# Minibinder mutations against UPF0102 protein KGQ60_00550

Target, UPF0102 protein KGQ60_00550 from a Planctomycetota bacterium: MKPWIDRRLHRRYPDRLIDESLGNYGERLAAIFLKRKGYFILEQSFRTRSGEIDIVAVWRKRTVVFVEVKTWQSVLENDGGPADRVDEKKQRKITHTAMVYMKQHRLLGTPGRADVIQIILEDSDGCLSIRHFENAFPAVGSYQMLY

Starting 63-residue binder: QKLSRPTLKFRAYSKLYDYLLSKISSSSSSGSDAEDAIEEFISENDDEFEKLFNEFLEKIARQ

Folding the sequences together gives this model.
Amino acid sequence: MKPWIDRRLHRRYPDRLIDESLGNYGERLAAIFLKRKGYFILEQSFRTRSGEIDIVAVWRKRTVVFVEVKTWQSVLENDGGPADRVDEKKQRKITHTAMVYMKQHRLLGTPGRADVIQIILEDSDGCLSIRHFENAFPAVGSYQMLY
Amino acid sequence: QKLSRPTLKFRAYSKLYDYLLSKISSSSSSGSDAEDAIEEFISENDDEFEKLFNEFLEKIARQ
Repeated sequence: MKPWIDRRLHRRYPDRLIDESLGNYGERLAAIFLKRKGYFILEQSFRTRSGEIDIVAVWRKRTVVFVEVKTWQSVLENDGGPADRVDEKKQRKITHTAMVYMKQHRLLGTPGRADVIQIILEDSDGCLSIRHFENAFPAVGSYQMLY
Repeated sequence: QKLSRPTLKFRAYSKLYDYLLSKISSSSSSGSDAEDAIEEFISENDDEFEKLFNEFLEKIARQ
């Protein structure tokens, strides 16, 4: 990791807003985290009747990144451990929704990738842990593999 | 033709990226150094990047 990224990523994150759901807060934090890594945020909370994408970003010039954000409060949730994997059913939903997005916005033929961002909030001292799993699962269909 | 806002944003970002790449590559010896510099610019210069992005977005939206 480049030194300026490490410095940027260690900067303070904003507090949770009044009436902000855990999921919305996690998504907001993930967007800040991605911007601090040099990503460009294209859209947040993209929803269709068949699925949703938490964040759509662009890496460098051309890679469209579909991000699933998983947020926990460690004190109140099962300690089964952070999930760095998305189950197969959810993977298929994200892949389908990503294809809908790319078709809808004329991005077919552009490289696509699926990432997972895991956020763990510590209630007792306000600490948070953010982990970014790049290319976490095959998100884009077979015709995207040729581009 | 009516382009969606994400399409306009993607095109504006792509043009801005190429602009930045051309400015940096005139002083850089390597393509990966130029991309690293653009990533750093995006990370460190939110206000400046946003201003440039909005300028490119406006130009494309006028097509």

The target's site combines hydrophobic residues (Trp4, Phe40, Leu42, Val58, Leu107) with basic ones (Lys2, Arg8, Arg60, Lys61). The binder's helix 1 runs from target His105 to Lys61, helix 2 faces Trp4, Arg8 and Arg60, and helix 3 rests on Phe40. All structures and effects here come from computation, not experiment.

Each trial mutates the running best, initially the starting binder, and is compared with it. Mutated positions belong to the binder, and the residues they contact belong to the target.

## Trial 1: Y17F and D18H

Binder Tyr17 packs on target Arg60 and Lys61, and Asp18 forms a salt bridge with Lys61. With Y17F and D18H, predicted affinity falls. Phe17 keeps the packing, but His18 finds no steady partner. The lost charge pair is a likely cause, though the missing hydroxyl may also matter.

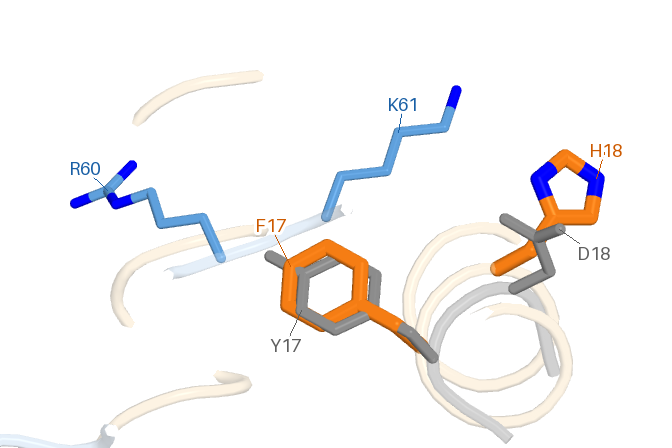
Y17F and D18H beside target Arg60 and Lys61, with old side chains gray, new ones orange and target residues blue. Only one of the repeated predictions is pictured each time, with dashes for its possible hydrogen bonds; only those that persist from model to model count as bonds in the text.

## Trial 2: F10L and Y17N

F10L shrinks a side chain lying on target Val58 and Leu107, while Y17N removes the ring against Arg60 and Lys61. Computed binding goes down sharply, and the binder cannot be placed reliably. Losing both aromatics probably strips too much packing surface from helix 1.

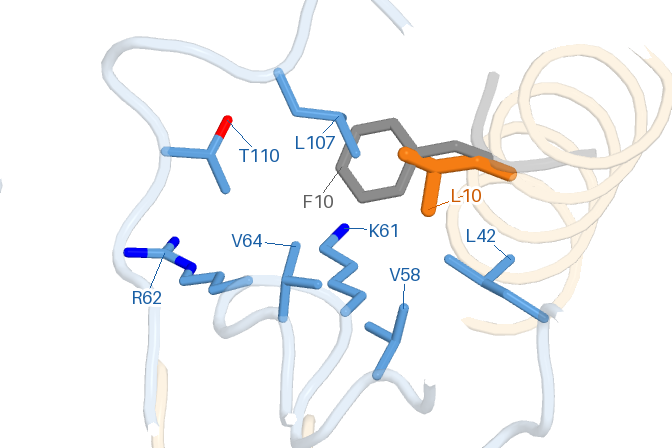
F10L among target Leu42, Val58, Lys61 and Leu107.

## Trial 3: Y17D and D36E

Y17D puts an acid in place of that same ring, and D36E lengthens an acid paired with target Lys2 and Arg60. The variant is a far poorer predicted binder, with an uncertain position on the target. Aspartate suits the local charge but presumably cannot cover the long stems of arginine and lysine as tyrosine does. Glu36 may share the blame.

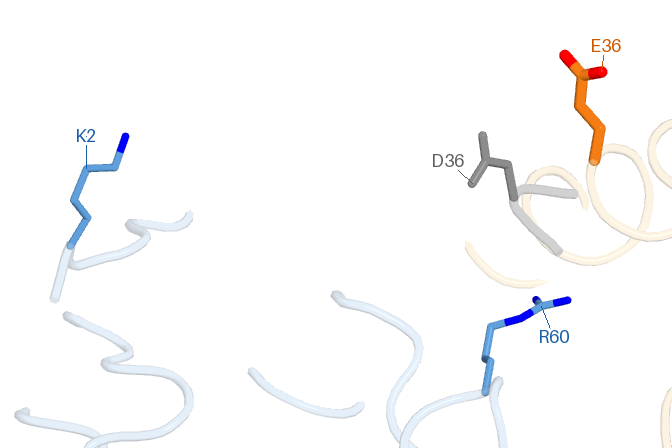
D36E with target Lys2 and Arg60.

## Trial 4: Y13V and S43E

Binder Tyr13 packs on target Phe40, Val58 and Lys61. Ser43 sits against Trp4 and Arg36, hydrogen bonding to Arg8 and the Arg36 backbone. After Y13V and S43E, the modelled interaction gets much weaker and no dependable complex emerges. Valine may leave a gap, and glutamate may crowd a close approach.

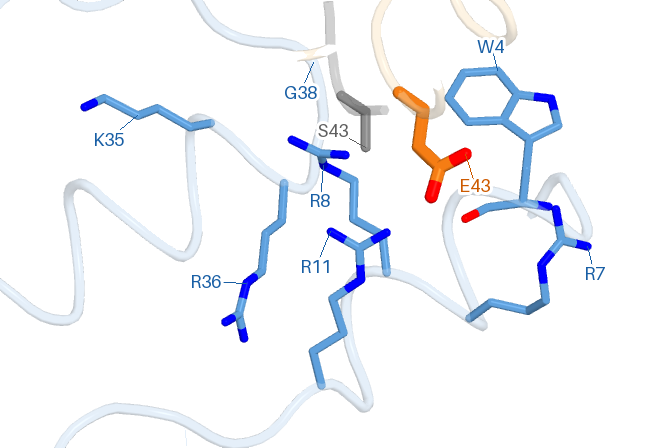
S43E near target Trp4, Arg8 and Arg36.

## Trial 5: Y17F and E39D

Y17F, at the contact with target Arg60 and Lys61, now accompanies E39D. Glu39 forms salt bridges with Lys2 and Arg60 and packs on Trp4, Trp59 and Arg60. Predicted affinity is much lower. Phe17 packs as before, while Asp39 retains only Trp4 and the Arg60 salt bridge. The shorter acid seems to lack reach, although its effect is not isolated.

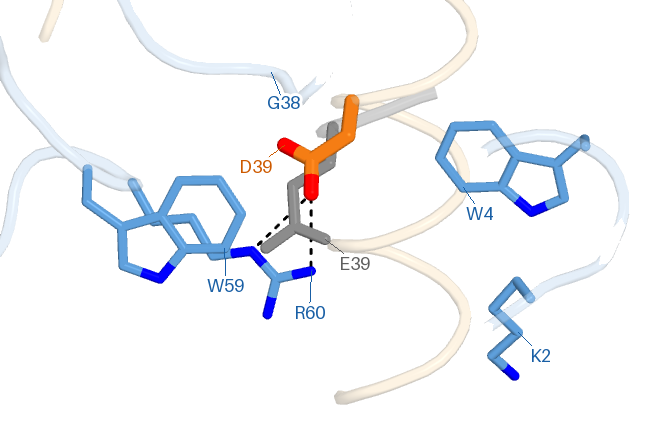
E39D with target Lys2, Trp4, Trp59 and Arg60.

## Trial 6: L3D and T7Y

L3D replaces a loop residue that grazes target Arg106, and T7Y one that hydrogen bonds to the His105 backbone. Computed binding stays about level, so neither is kept. Asp3 pairs with Arg106 and Tyr7 packs on it, but the hydrogen bond goes, as does binder Lys9's packing on Leu42. Gains and losses may cancel.

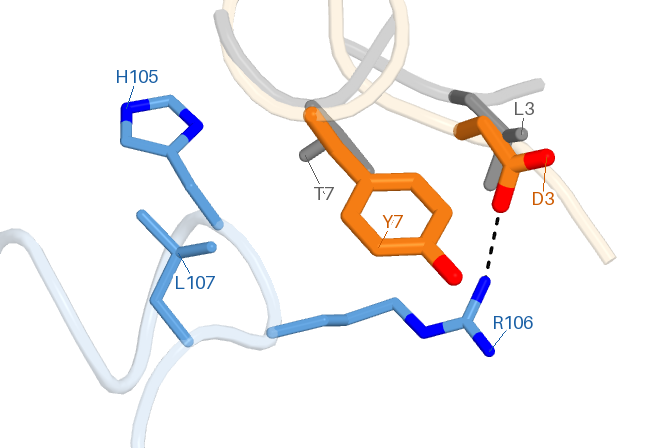
T7Y and L3D near target His105, Arg106 and Leu107.

## Trial 7: Q1F and E35I

Binder Gln1 has no steady contact, whereas Glu35 packs and pairs with target Arg60. Q1F with E35I leaves predicted affinity essentially unchanged, and the running best stands. Phe1 stays free, and Ile35 still packs on Arg60. Binder Glu35's salt bridge appears dispensable, as does the one from Asp36 to Arg60, which also disappears.

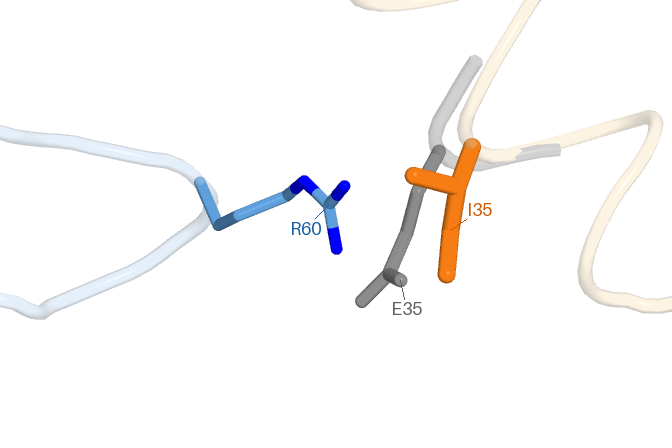
E35I beside target Arg60.

## Trial 8: R11P and S43A

R11P changes a helix 1 residue that only brushes target Arg106. S43A removes the hydroxyl from the serine near Trp4, Arg8 and Arg36. Predicted affinity falls steeply, leaving no trustworthy binding geometry. Proline lacks the backbone NH that a helix needs and may distort helix 1, so alanine cannot be judged alone.

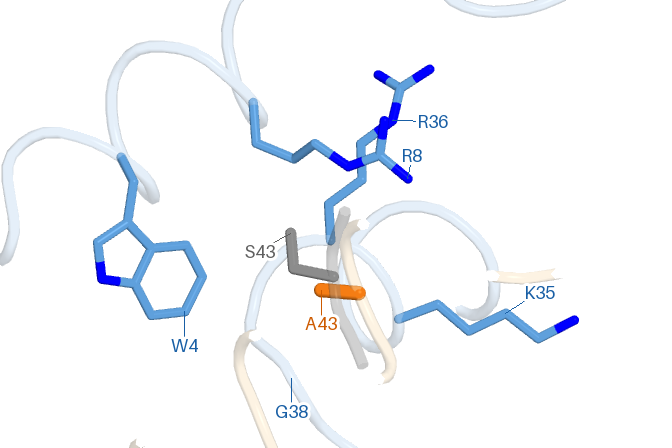
S43A, laid onto the earlier design's pose, near target Trp4, Arg8 and Arg36.

## Trial 9: E40A and S43G

E40A trims a glutamate packed on target Trp4, and S43G removes the side chain facing Trp4, Arg8 and Arg36. Predicted affinity rises, and this becomes the running best. Ala40 only skims Arg8, Gly43's backbone hydrogen bonds to target Arg11, and binder Glu44 trades Arg7 for Arg8. Less bulk may let helix 2 settle more comfortably, but the credit belongs to the pair.

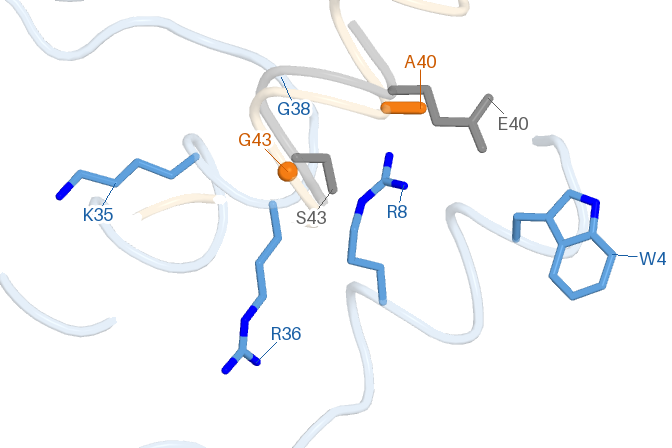
S43G and E40A near target Trp4, Arg8 and Arg36.

## Trial 10: P6Y and Y13I

Binder Pro6 now packs on target Tyr101 and His105. Tyr13 lies on Phe40, Val58 and Lys61, hydrogen bonding to the Lys61 backbone. P6Y with Y13I gives a much poorer predicted binder that finds no convincing placement. Like valine, isoleucine may be a poor substitute for a flat ring, and Tyr6 could be too bulky.

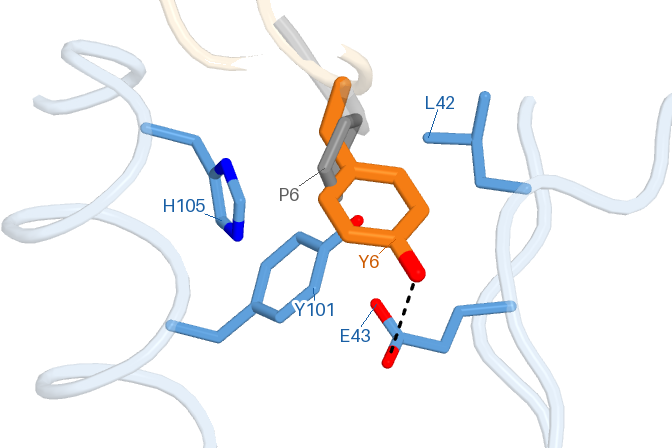
P6Y near target Leu42, Tyr101 and His105.

## Trial 11: E39L and F53Y

E39L removes an acid that pairs with target Arg60 and packs on Gly38, Trp59 and Arg60. F53Y adds a hydroxyl to a ring on Phe40. The modelled interaction gets weaker. Tyr53 stays on Phe40, and Leu39 keeps the packing and adds Trp4. Leucine cannot form the salt bridge, which is the likelier source of the loss.

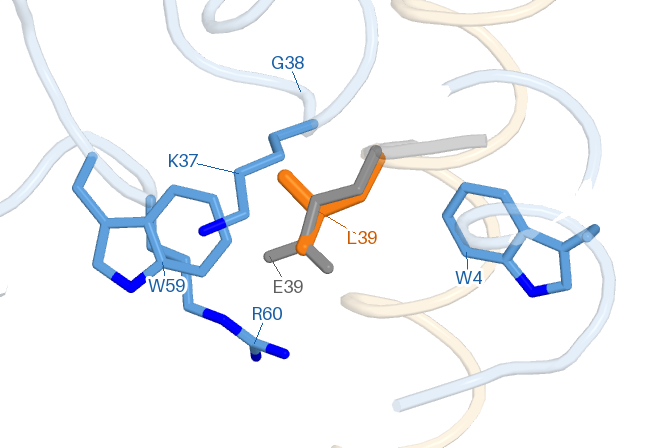
E39L with target Trp4, Gly38, Trp59 and Arg60.

## Trial 12: K9M and Y13H

Binder Lys9 packs on target Leu42 and hydrogen bonds to its backbone, while Tyr13 spans Phe40, Val58 and Lys61. With K9M and Y13H, predicted affinity is about the same, and neither carries forward. Met9 packs on Phe40 and Leu42, and His13 keeps Phe40 and Lys61. A smaller ring may suffice at position 13, or methionine may be compensating.

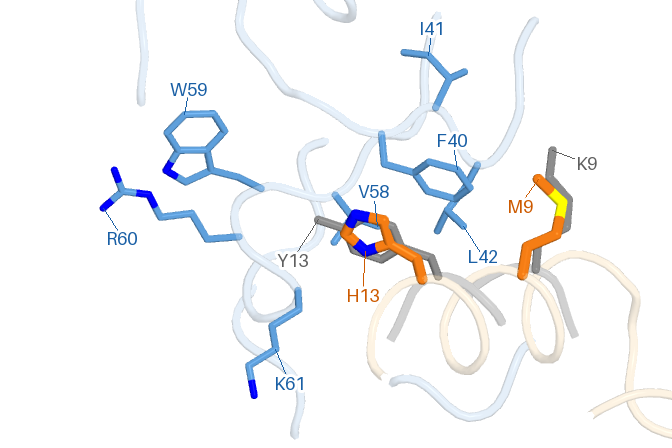
Y13H and K9M near target Phe40, Leu42, Val58 and Lys61.

## Trial 13: L3Q and E44H

In the running best, Leu3 packs on target Arg106, and Glu44 packs and pairs with Arg8. L3Q and E44H make no clear difference to computed binding and are dropped. Gln3 loses contact, and His44 only grazes target Arg8 and Arg11. Neither original contact looks essential.

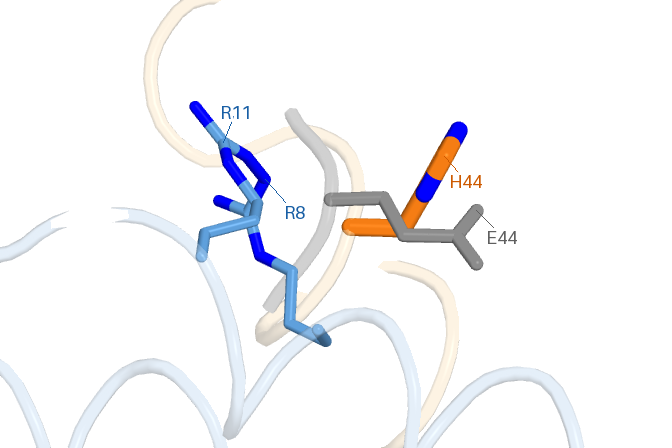
E44H beside target Arg8 and Arg11.

## Trial 14: S4G and F10L

S4G removes a serine hydrogen bonded to target His105, and F10L again shrinks the side chain on Val58 and Leu107. Computed binding goes down. Gly4 has no steady contact, while Leu10 still reaches both partners. Leucine may fill the hydrophobic patch less completely, and the lost hydrogen bond or a floppier loop could contribute.

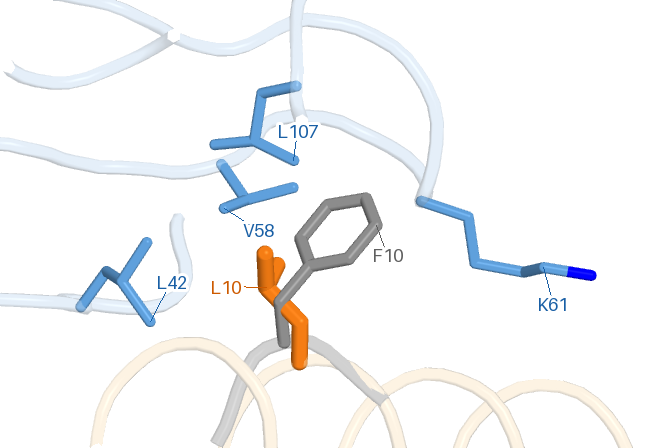
F10L with target Leu42, Val58, Lys61 and Leu107.

## Trial 15: D18E and F53Y

D18E lengthens the acid that packs and pairs with target Lys61, and F53Y again alters the ring on Phe40. Predicted affinity holds roughly steady, so the running best remains. Both new residues preserve these contacts, suggesting that charge matters more than length at position 18. The apparent tolerance of Tyr53 also points to E39L as the cost in trial 11.

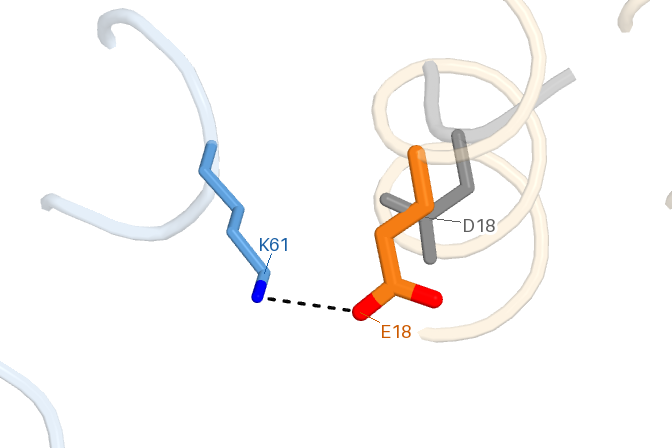
D18E beside target Lys61.

## Trial 16: S14V and E44Q

Binder Ser14 packs on target Lys61, and Glu44 forms a salt bridge with Arg8. With S14V and E44Q, predicted affinity is higher, and both join the running best. Val14 stays on Lys61, where it may cover the lysine's hydrocarbon stem better, and Gln44 shifts to Trp4. Binder Phe10 gains packing on Arg62, and Tyr13's hydrogen bond moves to the Arg60 backbone. The two mutations' shares cannot be separated.

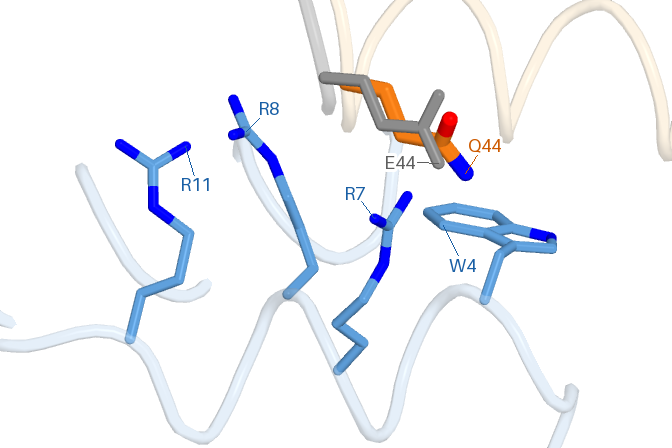
E44Q near target Trp4, Arg7, Arg8 and Arg11.

## The resulting design

The best design overall: QKLSRPTLKFRAYVKLYDYLLSKISSSSSSGSDAEDAIEAFIGQNDDEFEKLFNEFLEKIARQ

It carries S14V, E40A, S43G and E44Q. Its interface is modelled with confidence, and its predicted affinity is far higher than the starting binder's.

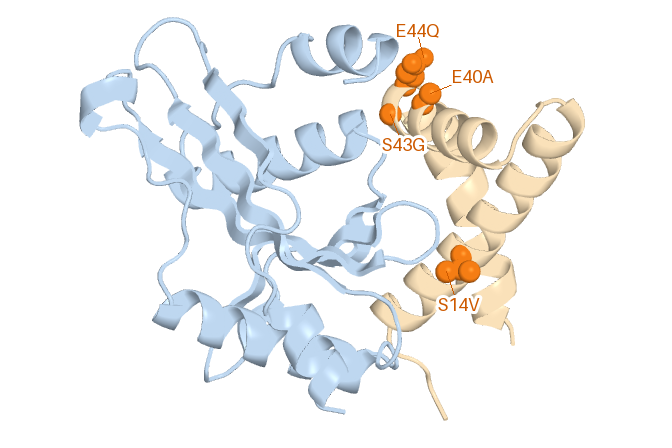
The final complex, with the target pale blue, the binder pale orange and side chains that differ from the start as orange spheres.

## What the predictions favor

Since every trial pairs two mutations, preferences at single positions are inferences. The predictions favor aromatic packing from the binder's helix 1: Phe10 on target Val58 and Leu107, a ring at position 13 on Phe40 and Lys61, and Tyr17 on Arg60 and Lys61. In helix 3, Phe49 and Phe53 also cover Phe40, with tyrosine apparently tolerated at 53.

The salt bridges that seem most valuable join binder Glu39 to target Arg60 and either acid at position 18 to Lys61. Those from binder positions 35 and 44 look optional. Near target Trp4 and Arg8, the favored set is small Ala40 and Gly43 with neutral Gln44, while Val14 suits the stem of Lys61.

Changes to avoid in the binder are shrinking Phe10, putting valine or isoleucine at 13, replacing Tyr17, shortening Glu39 and neutralizing position 18 or 39. Proline at 11, tyrosine at 6 and glutamate at 43 also appear only in much poorer predicted binders.